Student: The target is DndE, a DNA sulfur modification protein from Bacteroidota, or possibly one domain of it. Its sequence is: MFSNIRTSLANKEIITSLTNKLNLGTENIISRIAFAYSVSSDKQLELKDIKDSKGKEYNAKVLFGEYTDYYIAIIALQYGIYAHDKDIGRYVKMHVDDGLELLNQEFQSNHNTTGFEFIASKMLI

The starting binder is a nanobody, numbered sequentially rather than by an antibody scheme: QLQLVESGGGLVQAGGSMRLSCAASRNVVGFIMGWHRQAPGKQRELVAKIFDSSTYYADSVKGRFTISRDNTKNTVYLQMNSLKVEDTAVYYCAAQDILIWIPYWGQGTQVTVSS

The two are predicted to dock like this:
């Protein structure tokens, strides 16, 4: 299990902005949604592209709450690594950063929906 | 755990109507509920989804299908009118909590539209 991750510096402002605009909960909840969205988009991220770690800090419990084992298992399965692999936290960070950037870009082009309607439109169900 | 059980499928003639039901095993307030379908040889596709008072429909079913929910019965409905042969598919109920993104699926119910 990873101990802590930090977003990129650029995403610190994005977290604050999305938290205010989406009105779906606290910043850790928004980052969790961002992580889930990134993972659901069926893309493989490369560790060589990892961004800076000068942004918002999360431990596993703050980021994932009681669903920590579920989210770690998804990363482990996607990248073919064990749940205790040293790279779990790096992939978690990368997917948080990716999800925040995606949601930020897409929300700006979708001005006439509530935060709930916006996020609901991104879910596969 | 959340279990979803679909009912109401069957054989219907083109132009006819049918109502599908999805019973949830517990309270689903705060969930997005939806219907998907999978025709033979095709990928599963979204048909309709509902959260609170907001609804969304695939273009292929707009004006013909209506999704609704009764939270007192933990049940979601799909009213299908003016059915076409191309609506033939297995219809799946789906649920997902917007904050945790764990999806739940029913086993599906067959809808067959004959000409």
């Amino acid at each position: 299990m990873f101990s802590n991750i930090r977003t990129s510096l650029a995403n610190k402002e994005i977290i604050t902005s999305l938290t205010n605009k989406l009105n779906l909960g606290t910043e850790n909840i928004i980052s969790r949604i961002a992580f889930a969205y990134s993972v659901s988009s069926d893309k493989q991220l490369e560790l060589k592209d990892i961004k800076d770690s000068k942004g918002k800090e999360y431990n596993a419990k703050v980021l994932f709450g009681e669903y920590t084992d579920y989210y770690i298992a998804i990363i482990a399965l996607q990248y073919g690594i064990y749940a205790h692999d040293k790279d779990i936290g790096r992939y978690v960070k990368m997917h948080v950063d990716d999800g925040l950037e995606l949601l930020n870009q897409e929300f700006q082009s979708n001005h006439n929906t509530t935060g709930f309607e916006f996020i609901a439109s991104k879910m596969l169900i | 755990q959340l279990q979803l059980v679909e009912s109401g499928g069957g054989l219907v003639q083109a132009g006819g109507s049918m109502r599908l039901s999805c019973a949830a095993s517990r309270n689903v307030v705060g969930f997005i509920m939806g219907w998907h379908r999978q025709a033979p040889g095709k990928q599963r596709e979204l048909v309709a989804k509902i959260f609170d008072s907001s609804t969304y429909y695939a273009d292929s079913v707009k004006g013909r299908f209506t999704i609704s929910r009764d939270n007192t019965k933990n049940t979601v409905y799909l009213q299908m009118n003016s059915l076409k042969v191309e609506d033939t598919a297995v219809y799946y109920c789906a649920a997902q909590d917007i904050l945790i993104w764990i999806p739940y699926w029913g086993q599906g119910t067959q809808v067959t539209v004959s000409s």

Where does it sit?

Tutor: On a largely hydrophobic site made of helices and loops. It includes the target's Leu24, residues between Ile29 and Ser40, Tyr67, Tyr70, Tyr71, and the end of the chain from Phe116 to Ile125. All structures and binding effects here are computed predictions, and experiments might show something different.

Student: What is the verdict on the binder's proline 103 to serine: tighter, looser, or the same?

Tutor: Looser, by prediction. In CDR3, Pro103 only grazes the target's Tyr70 and Ile125, yet the serine variant has no reliable placement. Proline's rigidity may help shape the loop.

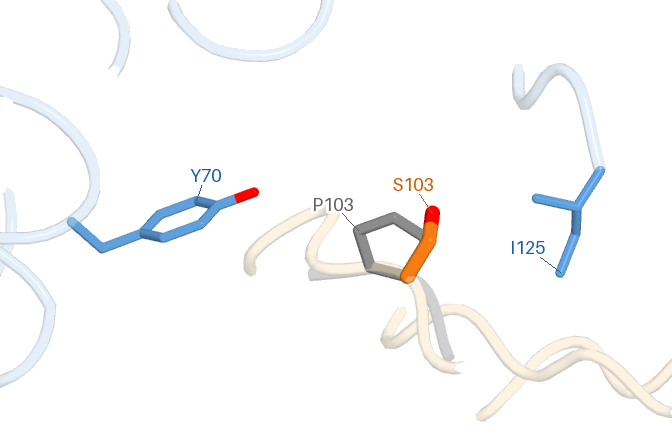
Proline 103 to serine, with the old side chain gray, the new one orange, and the target's Tyr70 and Ile125 blue. Only one of the repeated predictions is pictured each time, with dashes for its possible hydrogen bonds; only those that persist from model to model count as bonds in the text.

Student: Is tryptophan 101 to isoleucine with isoleucine 102 to glutamate a gain, a loss, or neutral?

Tutor: A large predicted loss. In CDR3, Trp101 lies against the target's Ile33, Ala36, Tyr37, Ser40, Ile119, Lys122 and Met123, while Ile102 meets the target's Tyr67 and Tyr70. The variant's position is uncertain. Losing the broad ring and adding a charge could both contribute.

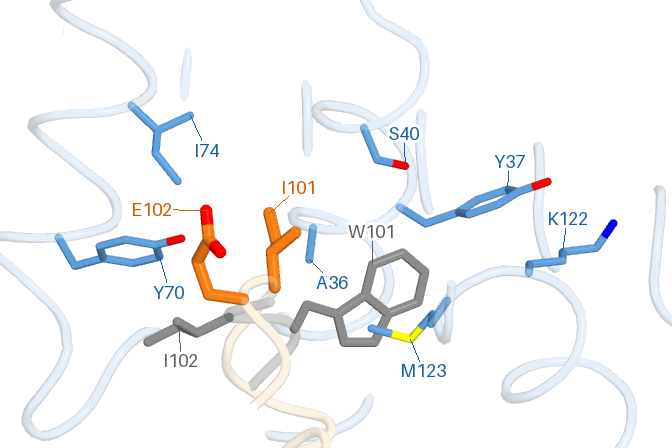
Tryptophan 101 to isoleucine and isoleucine 102 to glutamate, with the target's Tyr37, Tyr70 and Met123.

Student: What does tryptophan 101 to isoleucine do to the complex when paired with isoleucine 102 to leucine?

Tutor: It is predicted to weaken it greatly, again leaving no dependable pose. Position 102 stays hydrophobic here, so charge alone cannot explain both losses.

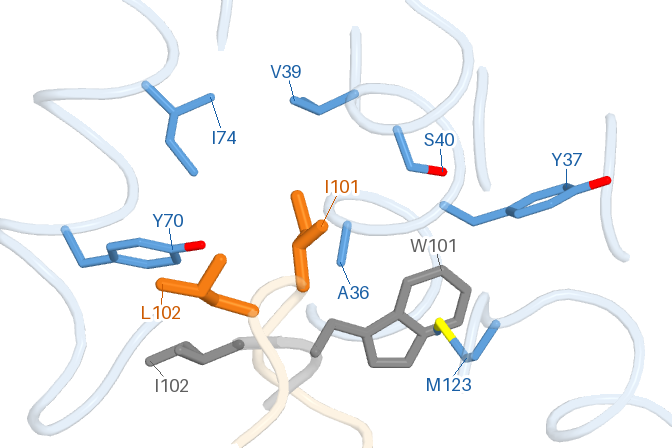
Tryptophan 101 to isoleucine and isoleucine 102 to leucine, with the target's Ala36, Tyr37 and Tyr70.

Student: With phenylalanine 51 to isoleucine, does the binder hold on as well as before?

Tutor: Yes, about as well in the predictions. In CDR2, Phe51 rests on the target's Phe116. Isoleucine also reaches its Glu117 and Ala120, and the binder's Ile98 picks up the target's Leu24. The extra contacts bring no clear benefit, so the starting sequence remains the working design.

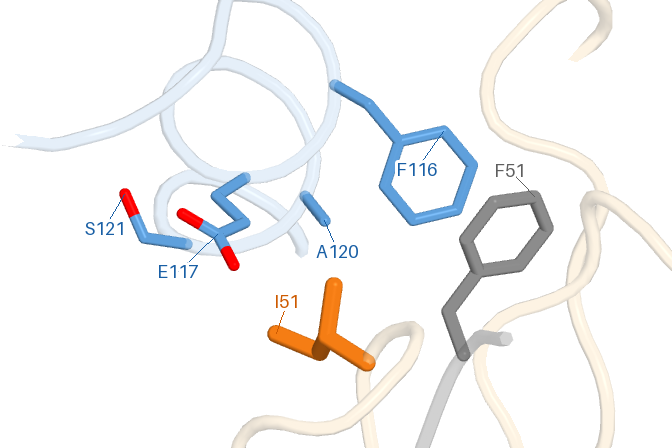
Phenylalanine 51 to isoleucine, with the target's Phe116, Glu117 and Ala120.

Student: Tighter or looser for glutamine 96 to alanine, tryptophan 101 to isoleucine and isoleucine 102 to leucine together?

Tutor: Much looser, as modelled. Gln96 in CDR3 ordinarily touches the target's Met123 and Ile125. Shortening it does not rescue the other two replacements, and the binder still cannot be placed reliably.

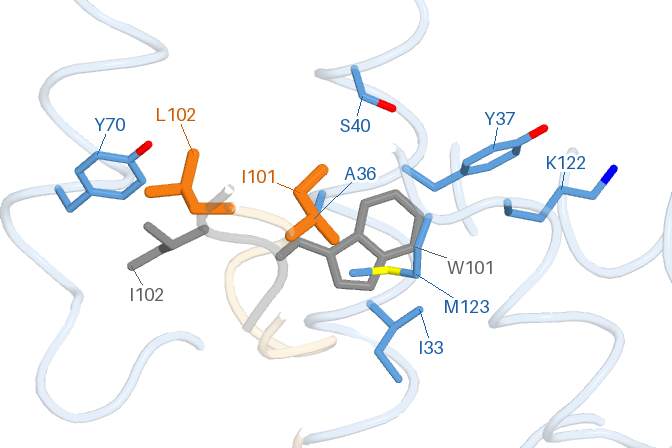
Tryptophan 101 to isoleucine and isoleucine 102 to leucine, with the target's Ile33, Tyr37 and Tyr70.

Student: How would you label isoleucine 32 to leucine, glutamine 96 to leucine and tryptophan 101 to methionine?

Tutor: A large computed loss, with no trustworthy pose. The binder's Ile32, in CDR1, normally sits against the target's Ala120, Met123 and Ile125. Methionine may be a poor substitute for tryptophan's flat ring, but any of the three could matter.

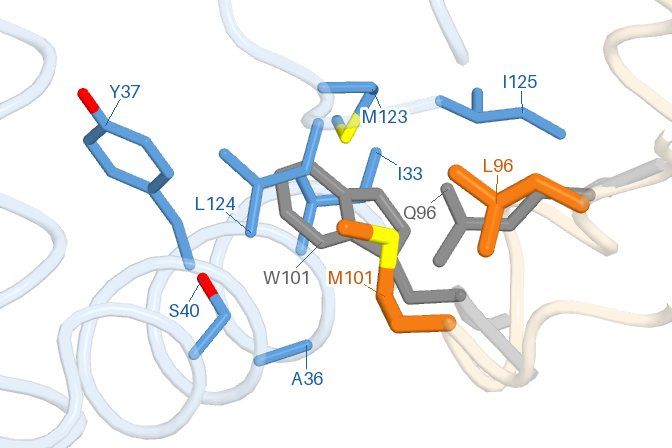
Tryptophan 101 to methionine and glutamine 96 to leucine, with the target's Tyr37, Met123 and Ile125.

Student: What do isoleucine 32 to leucine, glutamine 96 to tyrosine and isoleucine 102 to phenylalanine do to the complex?

Tutor: They are expected to weaken it greatly. The placement becomes uncertain even with the binder's Trp101 intact. The new rings may crowd the interface, though no replacement is isolated.

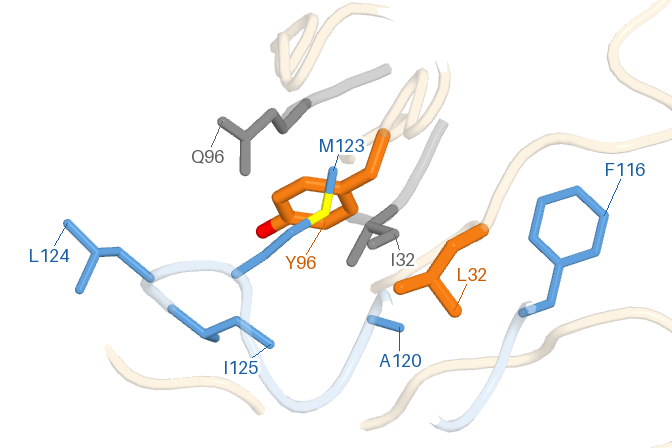
Isoleucine 32 to leucine and glutamine 96 to tyrosine, with the target's Ala120, Met123 and Ile125.

Student: Does the leucine 99 to methionine variant hold on as well?

Tutor: No, it is predicted to hold less well. Leu99 in CDR3 brushes the target's Leu24, Ile29, Arg32 and Ile33. Methionine settles against Ile29 and its backbone hydrogen-bonds to the target's Tyr71, while the binder's Ile98 reaches Leu24. However, the binder's Lys49 loses its hydrogen bond to the target's Met123 backbone, which may outweigh those additions.

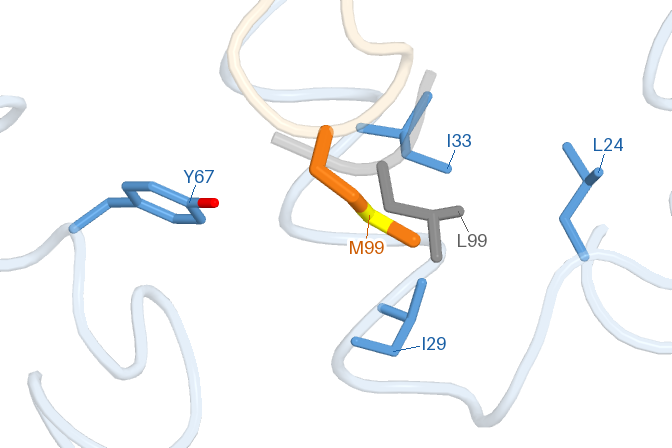
Leucine 99 to methionine, with the target's Leu24, Ile29 and Ile33.

Student: And the verdict on isoleucine 100 to leucine?

Tutor: Far looser predicted binding. Ile100 in CDR3 leans on the target's Tyr67 and hydrogen-bonds through its backbone to Tyr71. Leucine is the same size but yields no dependable pose, suggesting that branching next to the backbone matters.

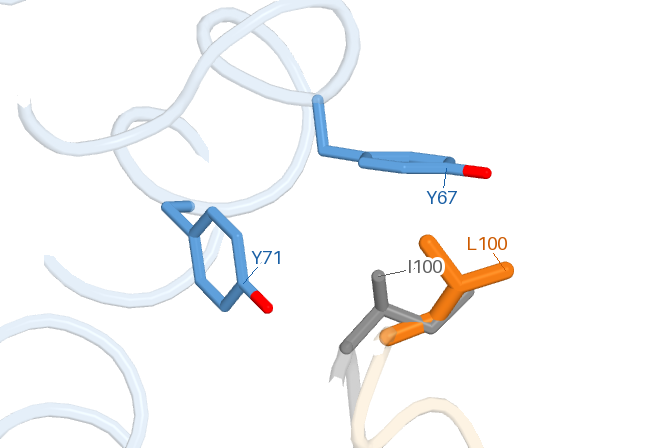
Isoleucine 100 to leucine, laid onto the working design's pose, with the target's Tyr67 and Tyr71.

Student: Is isoleucine 98 to leucine a gain, a loss, or neutral?

Tutor: A predicted loss. Ile98, also in CDR3, fits against the target's Phe116, Ile119 and Met123. With leucine the pose is unresolved, so this patch probably selects for shape as well as hydrophobicity.

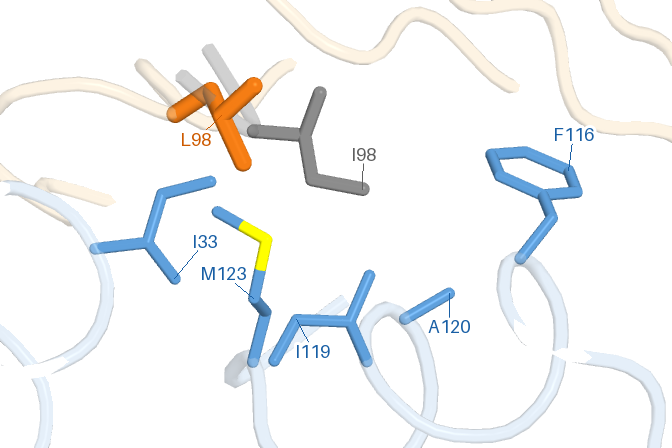
Isoleucine 98 to leucine, with the target's Phe116, Ile119 and Met123.

Student: What do leucine 99 to aspartate and isoleucine 102 to tyrosine do to the complex?

Tutor: They weaken it greatly in the predictions, and the new contacts are uncertain. Aspartate would bring charge near the target's Leu24 and Ile29, and tyrosine would add bulk beside its Tyr67 and Tyr70. Either could be costly.

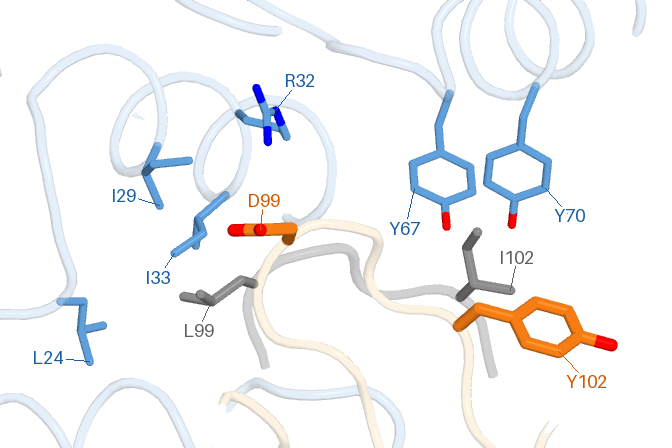
Leucine 99 to aspartate and isoleucine 102 to tyrosine, with the target's Ile29, Arg32, Tyr67 and Tyr70.

Student: With isoleucine 102 to tyrosine alone, does it hold on as well?

Tutor: No, it is expected to hold far less well. This replacement is enough to lose a reliable pose. The target's Tyr67 and Tyr70 seem to suit compact isoleucine better than another ring.

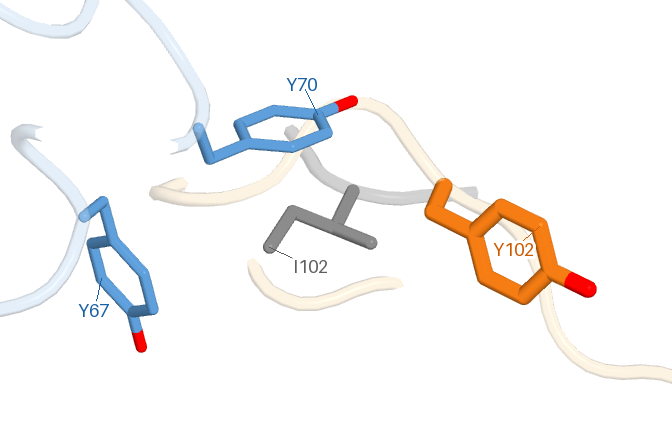
Isoleucine 102 to tyrosine, with the target's Tyr67 and Tyr70.

Student: Tighter, looser, or the same for glutamine 96 to alanine alone?

Tutor: Tighter, by prediction, and this becomes the working design. Ala96 keeps contact with the target's Ile125 but gives up Met123, and the binder's Lys49 loses its hydrogen bond to the Ile125 backbone. The contacts do not explain the gain, though a small nonpolar group may fit more easily here.

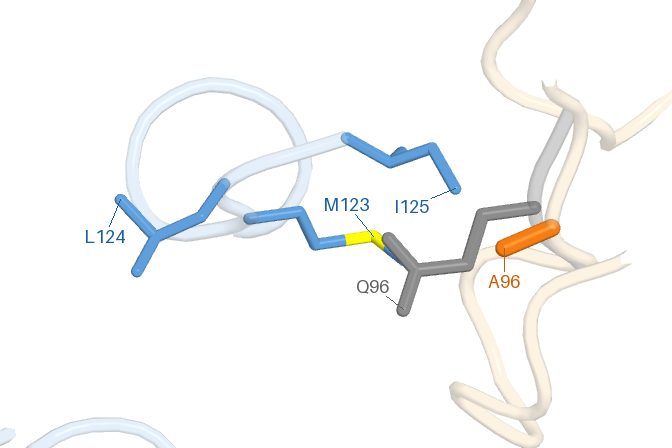
Glutamine 96 to alanine, with the target's Met123, Leu124 and Ile125.

Student: How would you label aspartate 52 to glycine with leucine 99 to tyrosine?

Tutor: A predicted gain, and both join the working design. Leu99 by now rests on the target's Leu24. Tyrosine keeps that contact, hydrogen-bonds to the Leu24 backbone and reaches the target's Ile29, while the binder's Ile98 also meets Leu24. In CDR2, Asp52 has no steady contact, and glycine just skims the target's Phe116. Tyrosine offers the more visible explanation, but the effects are not separated.

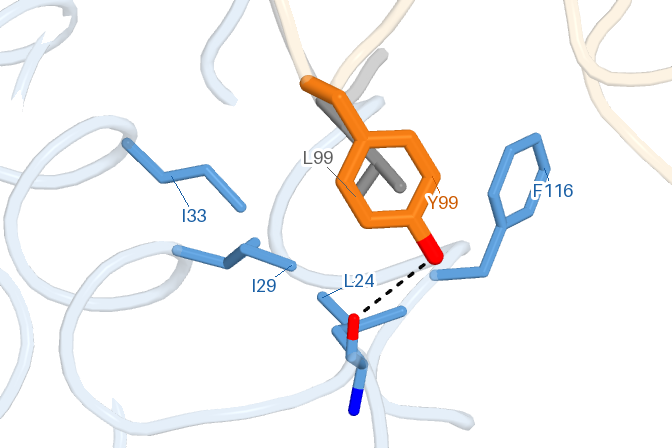
Leucine 99 to tyrosine, with the target's Leu24, Ile29 and Ile33.

Student: What do isoleucine 32 to valine, phenylalanine 51 to histidine and alanine 95 to methionine do to the complex?

Tutor: They strengthen it, as modelled, and all are carried forward. Val32 keeps isoleucine's contacts. Phe51 at this stage touches the target's Phe116, Glu117 and Ala120, whereas histidine hydrogen-bonds to Glu117 and lies against Ala120 and Ser121. Position 95 in CDR3 only grazes the target's Ile125 either way. The new hydrogen bond may help, but the credit belongs to the set.

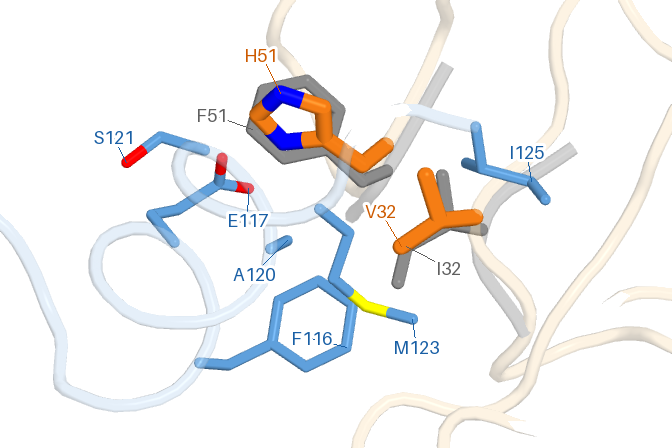
Phenylalanine 51 to histidine and isoleucine 32 to valine, with the target's Glu117, Ala120 and Met123.

Student: Does it hold on as well with histidine 51 to phenylalanine and tryptophan 101 to isoleucine?

Tutor: No, its predicted hold is far weaker. Isoleucine touches the target's Ile33, Ala36 and Met123, giving up tryptophan's contacts with Tyr37, Ser40, Ile119 and Lys122. Phe51 regains the target's Phe116, but neither it nor the binder's Ser54 hydrogen-bonds to the target's Glu117. Both replacements plausibly contribute.

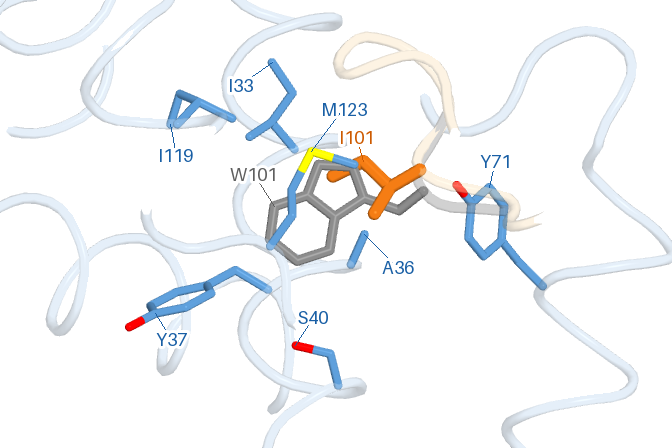
Tryptophan 101 to isoleucine, with the target's Ile33, Ala36, Tyr37 and Met123.

Student: What is the verdict on tyrosine 99 to histidine with isoleucine 102 to leucine?

Tutor: Much looser, as computed. On the target, histidine loses Leu24, keeps Ile29, adds Tyr67, and hydrogen-bonds to Arg32 and, through its own backbone, Tyr71. Leu102 loses steady contact with the target's tyrosines, and the binder's Ala96 leaves the target's Ile125. The new hydrogen bonds apparently cannot offset the lost packing.

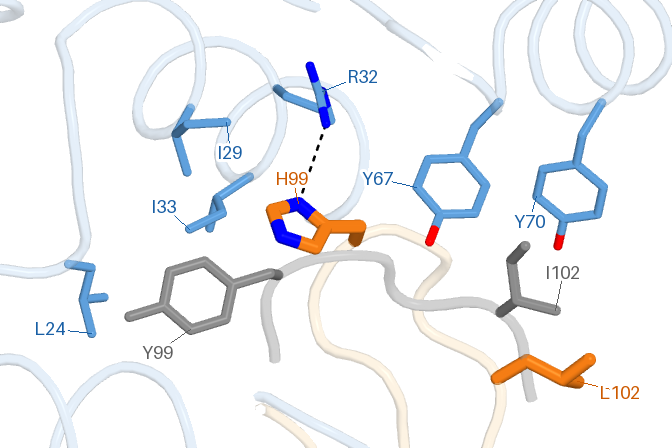
Tyrosine 99 to histidine and isoleucine 102 to leucine, with the target's Leu24, Arg32, Tyr67 and Tyr70.

Student: Is serine 54 to threonine a gain, a loss, or neutral?

Tutor: Neutral in the predictions, so the working design keeps serine. Both residues hydrogen-bond from CDR2 to the target's Glu117, and the extra methyl group seems to add little.

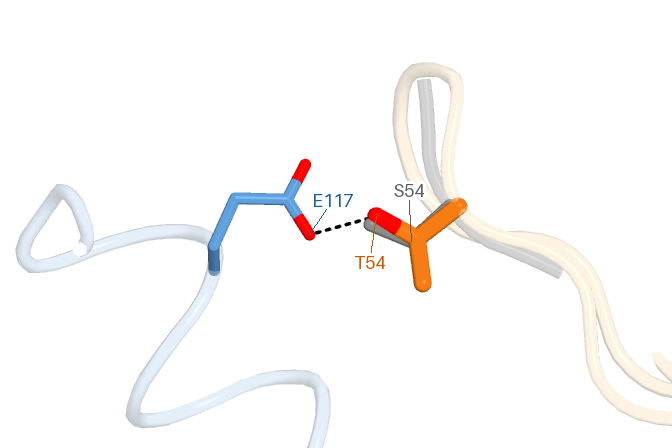
Serine 54 to threonine, with the target's Glu117.

Student: What does valine 32 to methionine do to the complex?

Tutor: It is predicted to weaken it greatly. Methionine still meets the target's Ala120, Met123 and Ile125, but the binder's His51 loses its hydrogen bond to the target's Glu117. The longer side chain may disturb its neighbours.

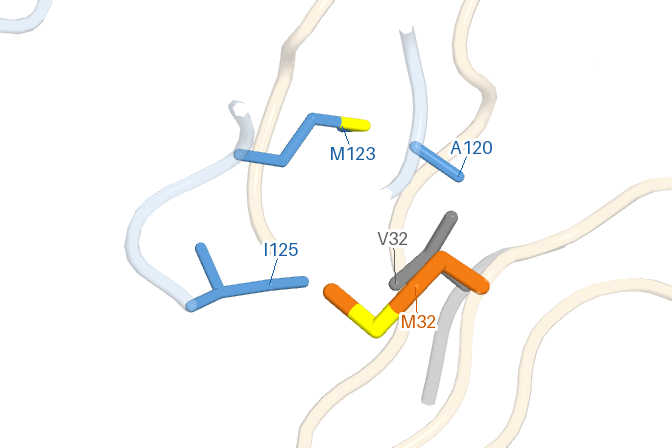
Valine 32 to methionine, with the target's Ala120, Met123 and Ile125.

Student: Which design ranks best overall?

Tutor: The working design carrying Val32, His51, Gly52, Met95, Ala96 and Tyr99. It is predicted to bind far better than the start, with a confidently modelled interface. Its sequence is: QLQLVESGGGLVQAGGSMRLSCAASRNVVGFVMGWHRQAPGKQRELVAKIHGSSTYYADSVKGRFTISRDNTKNTVYLQMNSLKVEDTAVYYCAMADIYIWIPYWGQGTQVTVSS

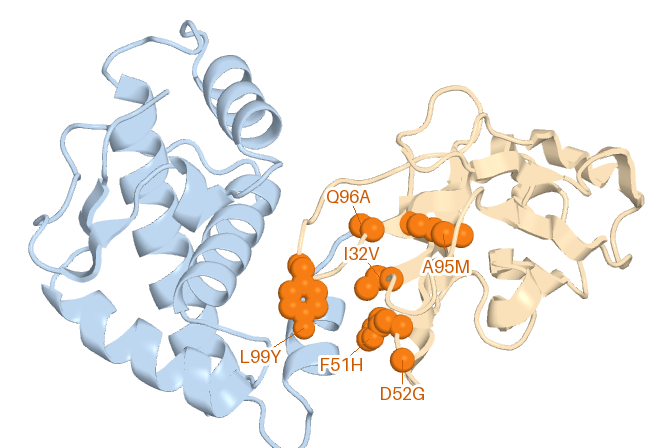
The whole final complex, with the target pale blue, the binder pale orange, and side chains that differ from the start as orange spheres.

Student: So what does this target want from a binder?

Tutor: The predictions favor a precisely shaped hydrophobic CDR3. Broad Trp101 spans the target's helices, and every variant lacking it fares far worse, though it is never replaced alone. Isoleucine suits binder position 98, against the target's Phe116, Ile119 and Met123, and positions 100 and 102, against its tyrosines. Small Ala96 suits the target's Ile125, and the binder's Pro103 is worth keeping.

Around that core, they favor combinations with the binder's Tyr99 at the target's Leu24 and a compact Val32 at its Ala120 and Met123. A polar CDR2 completes the fit, with His51, Ser54 and the Ser53 backbone hydrogen-bonding to the target's Glu117, and the binder's Lys49 to the target's backbone nearby.

They disfavor, in the binder, methionine at 32 or 99, tyrosine at 102, and even leucine at 98 or 100. Similar chemistry or extra contacts do not guarantee a better predicted fit.